# Reading a binder interface on a DSP-PTPase phosphatase

How can a small helical protein cover a patch of aromatic and aliphatic side chains while satisfying the charged groups and exposed backbone beside it? That is the problem posed by this site on the DSP-PTPase phosphatase fused to NAD+ kinase domain-containing protein from Pseudomonadota. All structures and binding effects here are predicted by computation, and none is measured in a laboratory.

Target sequence, possibly a single domain: MGYGIAIPDPGRAIPYLQATMGRPLNRIAELSAFGFKTVIDIGTSEKSARLHRKETEVLGMRYISIPVDGNLPSREQVEDFTQHVVDASHGMLLVYAPRSELLGTMWAAYRMNLGAPVGFAIKEGRELGMLPDQEITLRNRYGSKKDPETP

Starting 75-residue minibinder: SKIEELLEKLANKAKTPEEVASTLEQIYEVLAEIKDKKIIINTFKKAYKIVSKKGSLKLMLVFSEHLEKLIDLLQ

Predicted structure:
Amino acid sequence: MGYGIAIPDPGRAIPYLQATMGRPLNRIAELSAFGFKTVIDIGTSEKSARLHRKETEVLGMRYISIPVDGNLPSREQVEDFTQHVVDASHGMLLVYAPRSELLGTMWAAYRMNLGAPVGFAIKEGRELGMLPDQEITLRNRYGSKKDPETP
Amino acid sequence: SKIEELLEKLANKAKTPEEVASTLEQIYEVLAEIKDKKIIINTFKKAYKIVSKKGSLKLMLVFSEHLEKLIDLLQ
Repeated sequence: MGYGIAIPDPGRAIPYLQATMGRPLNRIAELSAFGFKTVIDIGTSEKSARLHRKETEVLGMRYISIPVDGNLPSREQVEDFTQHVVDASHGMLLVYAPRSELLGTMWAAYRMNLGAPVGFAIKEGRELGMLPDQEITLRNRYGSKKDPETP
Repeated sequence: SKIEELLEKLANKAKTPEEVASTLEQIYEVLAEIKDKKIIINTFKKAYKIVSKKGSLKLMLVFSEHLEKLIDLLQ
């Protein structure tokens, strides 16, 4: 992993981020014991999310599913993710995804959505595993003055 | 207490990945000697909040590398 650049950050708390093949569900009871209250699951299908929800909620934790297809969340999914991270910022929050490529893309988009400099957000996203194709898309979506589809 | 001293160090003095990692290792060493689950859990909650609020992805990734060791103390 590369070290980050010292860039001004708006002071937003950073949750526990994990990208594995569809979990930390094998460790969810331990995470609950440590005080994690909210879980955001990115990229698990709605059908599979039923099991993740059951296992998480039985431990008294709040479970949120954002079932992104592939590695690029929609603008609406990024807004949904942003709202939930902000709402959970007072407690211990776990964010997980089945692929680091998805996790990194969602994270970069979230940071851009909150106003972080685009280059800083891209660097963080790439550190988490975001791929170049998604980097290009996010630069186009969140670039300060240009939308590739409109003048 | 020593734990409170280390948490204060983590919050107010540890700024680089190396400083955060070193302080977390010192916290781990004290907790491993104490072996009190309530103290371990409460210390972890405080450390999480401290590192999370620093607002640095890199520092939180350092914290995450130490999480496995802290979980193992509860076993």

The binder meets the target through helices 3 and 4. Each mutant is built on and compared with the reference, the best design so far. Target residues are labelled as such; all others are the binder's.

## I41M/F44I/L61Y/I71K

Q: Is this mutant predicted to bind more strongly than the reference?

A: No, far more weakly. No reliable bound structure emerges. In the reference, F44 lies against target F34, F36 and M92, and I71 against target R27, E30 and F34. Removing the ring and placing lysine near an arginine could both hurt, though neither change is isolated.

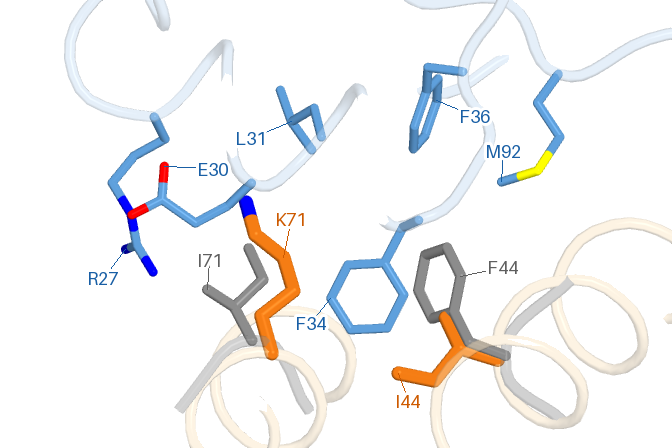
I71K and F44I overlaid on the reference pose near target R27, F34 and F36, with old side chains gray, new ones orange and target residues blue. Each close-up shows one of several predicted models, with close polar atoms joined by dashes; the text counts only contacts that most of the models share.

## Y28K/I40T/Y48H/I71M

Q: What is the expected binding outcome?

A: Likely impaired. Y48 touches target F36 and M92 and hydrogen-bonds to the backbone of target L93; the shorter histidine keeps only target M92. M60 also loses target P15 and Y16. M71 adds contact with target L31, apparently too little to compensate.

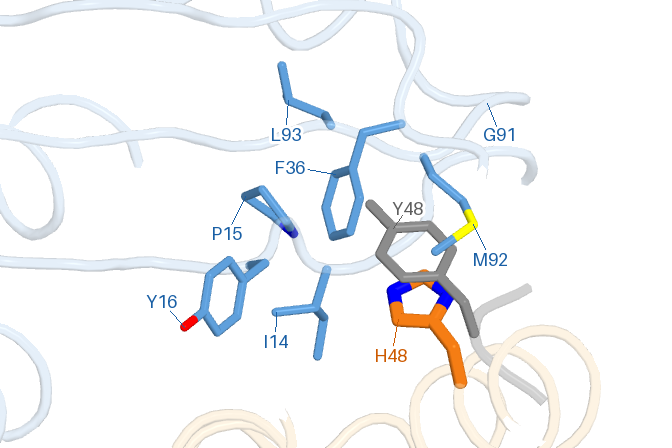
Y48H with target F36, M92 and L93.

## K49N/L61R/L67F/L74K

Q: Does this mutant show enhanced predicted affinity?

A: No, comparable. R61 trades leucine's packing on target E127 and L128 for a hydrogen bond to the backbone of target E127. F67 keeps target Y16 and adds target L31, while K74 still rests on target F34, plausibly through its hydrocarbon stem. Gains and losses may cancel.

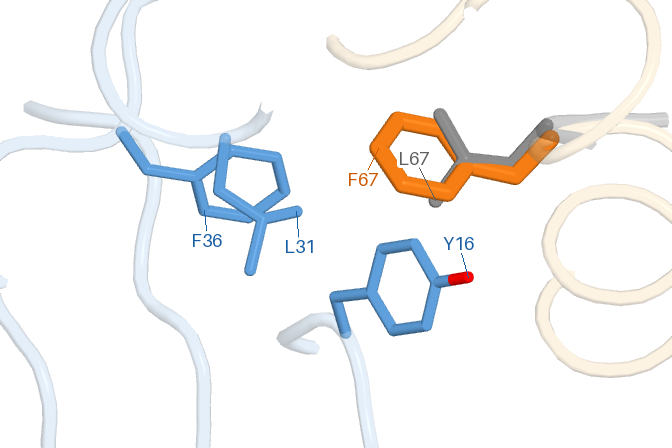
L67F with target Y16, L31 and F36.

## S22A/F44Y/K58S/I71A

Q: My budget covers only mutants predicted to improve binding. Does this one qualify?

A: It doesn't; predicted binding goes down. Y44 keeps target F34 but loses target F36 and M92, perhaps because a hydroxyl suits this oily patch poorly. S58 gives up the salt bridge to target E127, and A71 no longer reaches target F34.

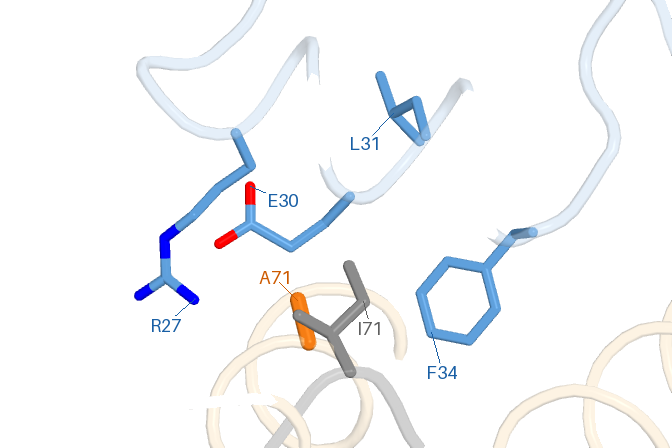
I71A with target R27, E30 and F34.

## Y48H/K58S

Q: Is this pair modelled as a stronger binder than the reference?

A: No, much weaker. H48 again loses target F36 and the bond to target L93, while S58 replaces the salt bridge to target E127 with a hydrogen bond. S52 loses a backbone bond to target I14, and M60 leaves target P15. In this pose, the shorter side chains seem to loosen the grip.

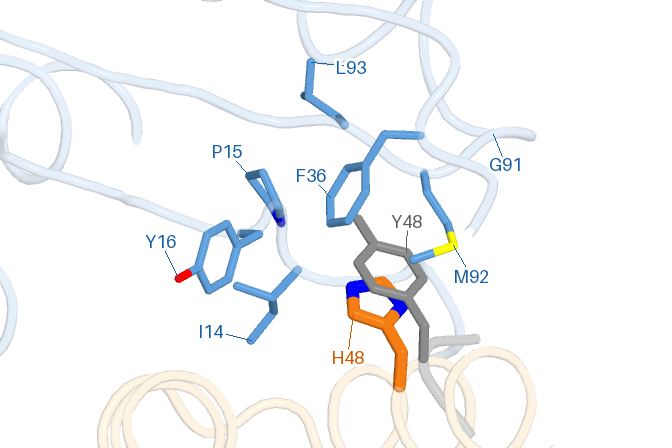
Y48H with target I14, P15, F36 and L93.

## V30A/K53G/L61I/I71S

Q: How is binding expected to compare?

A: Likely improved, so this mutant becomes the reference. S71 gives up isoleucine's contact with target F34 but hydrogen-bonds to target R27, a reasonable use of a small polar group beside charged residues. I61 keeps target L128 but loses target E127, while A30 and G53 make little or no contact.

The pose shifts, bringing L74 and Q75 against target E30 and breaking the bonds from Y48 and S52 to the target backbone. The gain may come from this reseating as much as from any one change.

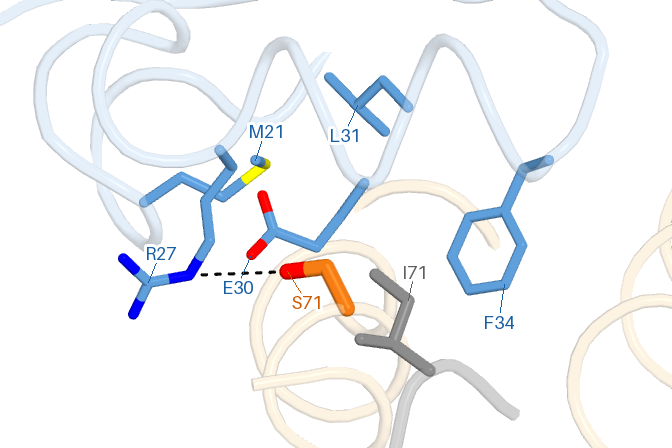
I71S with target R27, E30 and F34.

## G53T/E65Y

Q: Is predicted affinity enhanced?

A: No, diminished. G53 only grazes target R12, and E65 target T20; neither replacement finds a lasting partner. The pose moves and L67 gains target F34, but the contacts do not explain the loss.

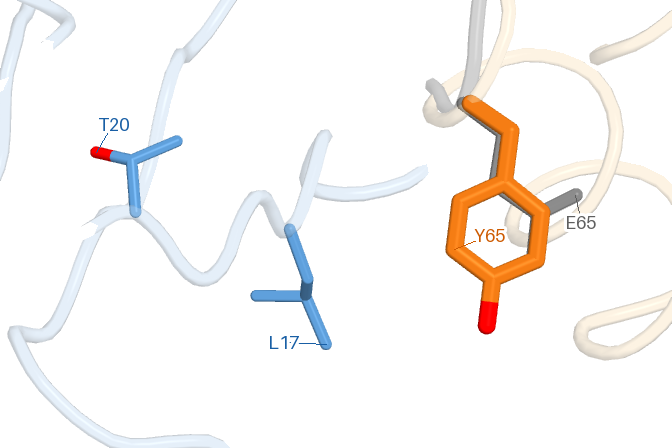
E65Y with target L17 and T20.

## I40V/Y48H/K69A/L70F

Q: If only a predicted gain counts, does this mutant qualify?

A: It doesn't; predicted binding is flat. V40 and F70 both preserve nonpolar contact with target F34. H48 keeps target M92 but loses target F36, and S71 loses its bond to target R27. This combination seems to tolerate those losses.

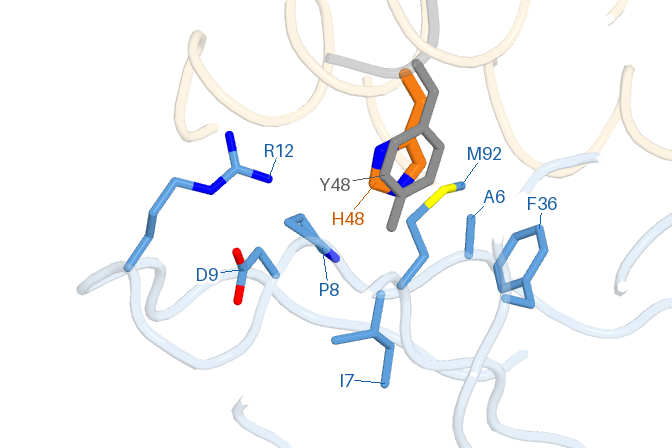
Y48H with target F36 and M92.

## Y48W/E65D/E68I/D72E

Q: Should we expect a stronger binder?

A: No, a weaker one. I68 still touches target R27 but cannot form glutamate's salt bridge, although E72 preserves the neighbouring one. W48, despite its size, loses target F36. The pose shifts and S71 leaves target R27, so poorer pairing with that arginine is a plausible cause.

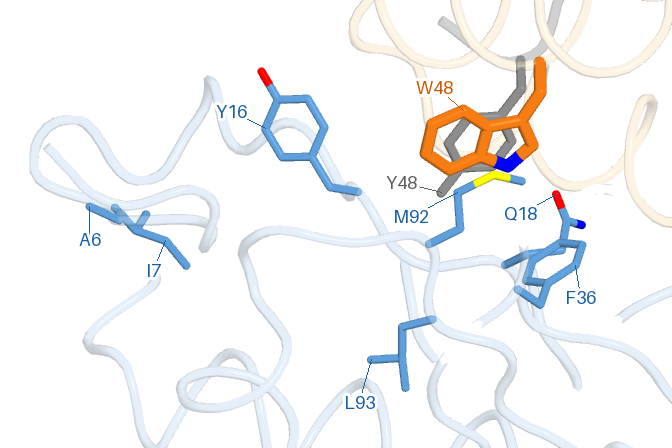
Y48W with target Y16, F36 and M92.

## S64D/L70E

Q: What binding outcome is predicted?

A: Likely severely impaired, with no dependable docking arrangement. In the reference, S64 sits against target Y16 and L70 against target F34. Both changes put a carboxylate beside an aromatic ring, where shedding its water would probably be costly.

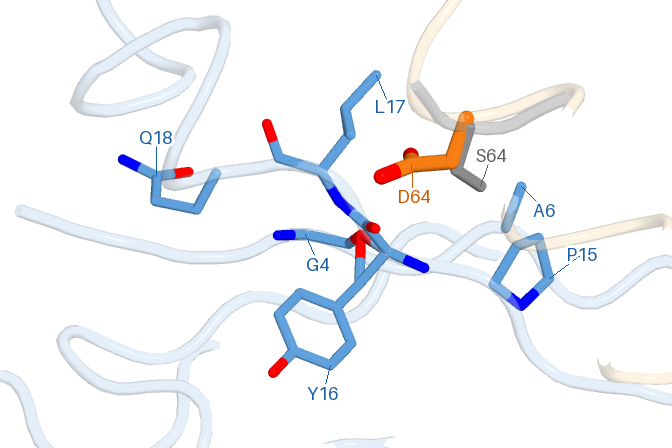
S64D overlaid on the reference pose near target Y16, L17 and Q18.

## Y48H/K58S on V30A/K53G/L61I/I71S

Q: Does the pair enhance computed affinity on this background?

A: Yes, it does, and both changes join the reference. H48 exchanges tyrosine's contact with target F36 for packing and a hydrogen bond with target Y16, while keeping target M92. S58 again hydrogen-bonds to target E127 in place of a salt bridge. As the pose shifts, F44, M60 and F63 also gain target Y16, though S71 loses its bond to target R27.

The same pair is predicted to be very harmful in the starting design. The difference probably lies in the pose, which here lets several side chains gather around one target tyrosine.

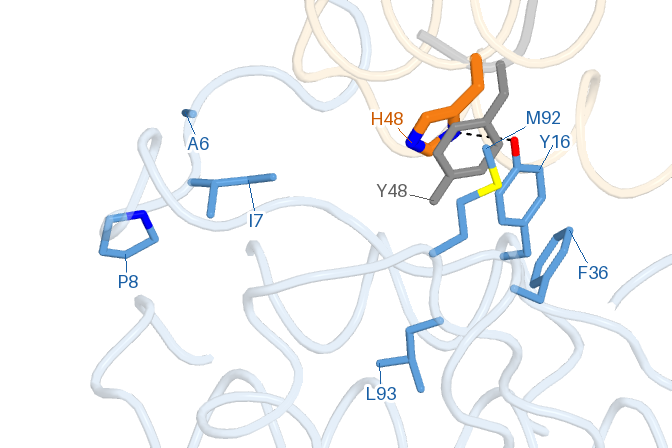
Y48H with target Y16, F36 and M92.

## I40S/H48N/F63N/Q75M

Q: Would this mutant earn a place in a budget reserved for predicted gains?

A: It wouldn't; predicted binding falls steeply, and no credible complex forms. The changes remove the H48 and F63 rings from target Y16 and the I40 hydrocarbon from target F34. Small polar replacements probably cover these aromatic surfaces poorly.

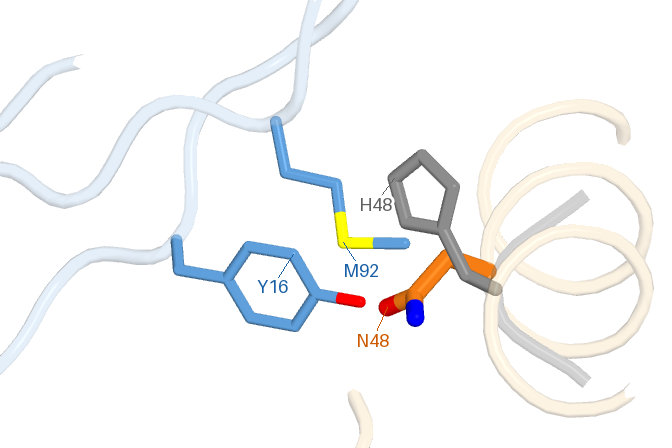
H48N overlaid on the reference pose near target Y16 and M92.

## S22A/F44Y/L70F/S71L

Q: Is this a stronger binder in the prediction?

A: No, a far weaker one. F70 settles on target F34, and L71 adds target L31 and F34. However, Y44 and L67 both lose target Y16, and S64 loses its bond to target Q18. Extra packing at one end apparently cannot repay disruption at the centre.

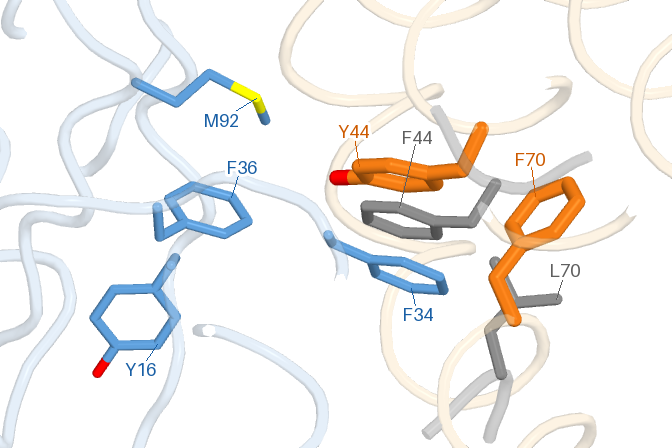
F44Y and L70F with target Y16, F34, F36 and M92.

## L59F/S64F

Q: What effect on binding is expected?

A: Likely greatly impaired. S64 hydrogen-bonds to the backbone of target L17 and, through its own backbone, to target Q18. F64 instead packs on target Y3, G4 and Q18. The pose shifts, costing F44 its packing and H48 its hydrogen bond with target Y16. Position 59 makes no steady contact either way, so bulk at 64 is the likelier cause.

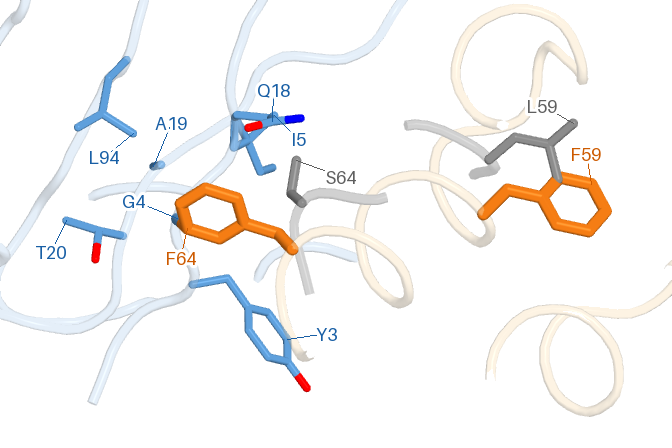
S64F and L59F with target Y3, G4 and Q18.

## K15L/I41L/F63T/S71K

Q: Does modelled affinity rise?

A: No, it is sharply diminished, and the binder has no convincing placement. Threonine removes the F63 ring from target Y16, and lysine brings positive charge near target R27. I41L also reshapes a side chain resting on target A33 and F34. Any of these could contribute.

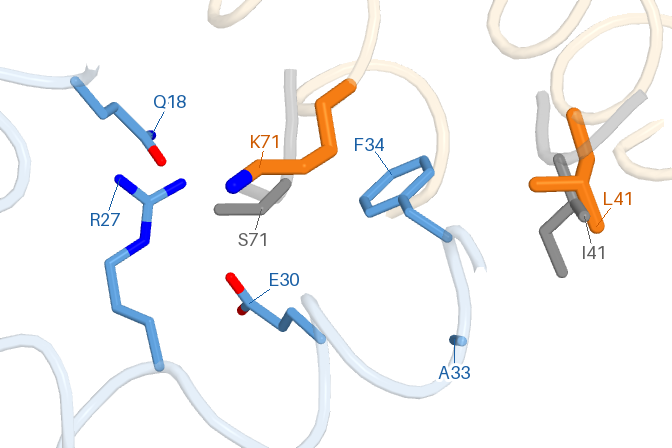
S71K and I41L with target R27, E30, A33 and F34.

## I40V/F44Y/F63L/S71E

Q: Does this mutant qualify as a predicted improvement?

A: It doesn't; predicted binding drops heavily, leaving the bound structure uncertain. F44Y and F63L alter both phenylalanines against target Y16. Glutamate at 71 might pair with target R27, but it could also repel target E30.

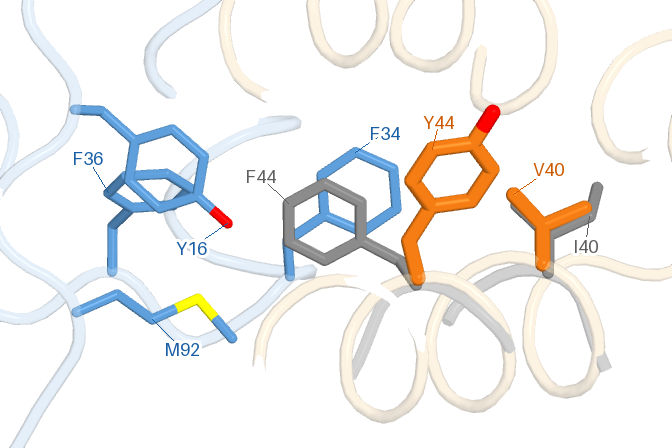
F44Y and I40V overlaid on the reference pose near target Y16, F34 and F36.

## I40V/H48Q/S64N/L67M

Q: Is stronger binding predicted?

A: No, much weaker binding. Q48 keeps target M92 but loses both packing and hydrogen bonding with target Y16. N64 retains the bond to target L17 but not to target Q18, M67 loses target F36, and V40 scarcely reaches target F34. These modest substitutions together seem to spoil a close fit.

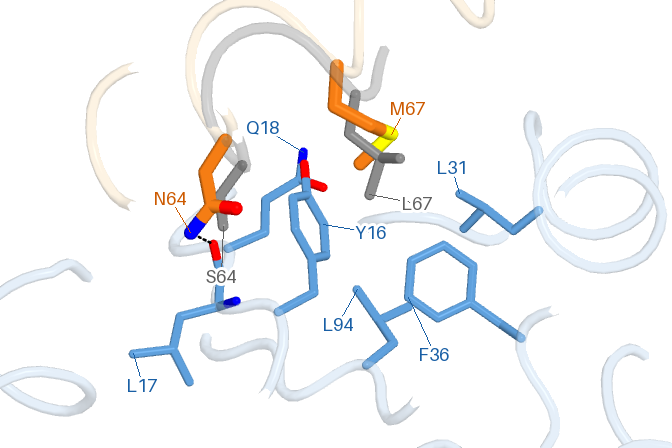
L67M and S64N with target Y16, L17, Q18 and F36.

## F44G/H48Q/L59M/M60A

Q: What is the expected result for binding?

A: Likely badly impaired. G44 abandons phenylalanine's packing on target Y16, F34, F36 and M92, and Q48 and A60 lose target Y16 too. The pose shifts, and new contacts from K45, L67 and L70 to target F34 apparently cannot replace that core.

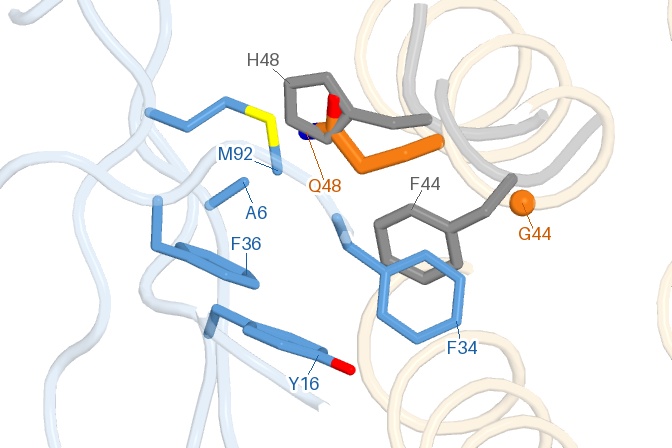
H48Q and F44G with target Y16, F34, F36 and M92.

## The resulting design

The best design carries V30A/Y48H/K53G/K58S/L61I/I71S. It is predicted to bind far better than the start, with a confidently modelled interface.

Final sequence: SKIEELLEKLANKAKTPEEVASTLEQIYEALAEIKDKKIIINTFKKAHKIVSGKGSLSLMIVFSEHLEKLSDLLQ

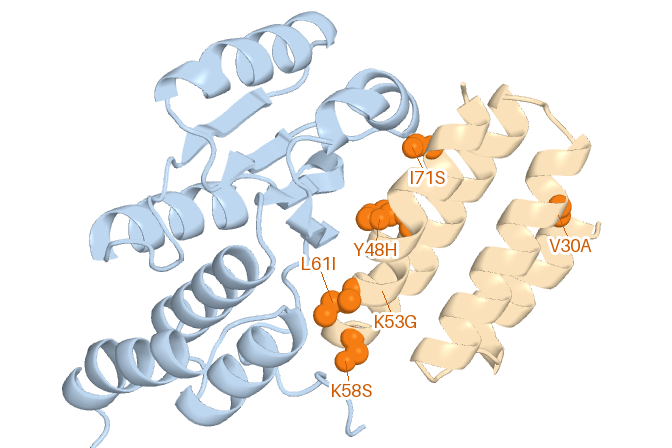
The final complex, with the target pale blue, the binder pale orange and side chains that differ from the start as orange spheres.

## What this target wants

The predictions favor a nonpolar cluster around target Y16, built from F44, M60, F63 and L67, with H48 adding a ring and a hydrogen bond. F44 also spans target F34, F36 and M92, and every mutant replacing it fares worse, though always alongside other changes. I40, I41 and L74 cover target F34, while L57 and I61 cover target L128.

At the polar parts of the site, the predictions favor small serines: S64 against the target L17–Q18 strand, S71 beside target R27 and E30, and S58 bonding to target E127. Acidic E68 and D72 pair with target R27.

They disfavor bulk or charge at 64, long or charged side chains in place of S71, and stripping rings away from target Y16. Above all, they favor judging changes in context: H48 and S58 help as a pair only in the pose that gathers the binder around target Y16.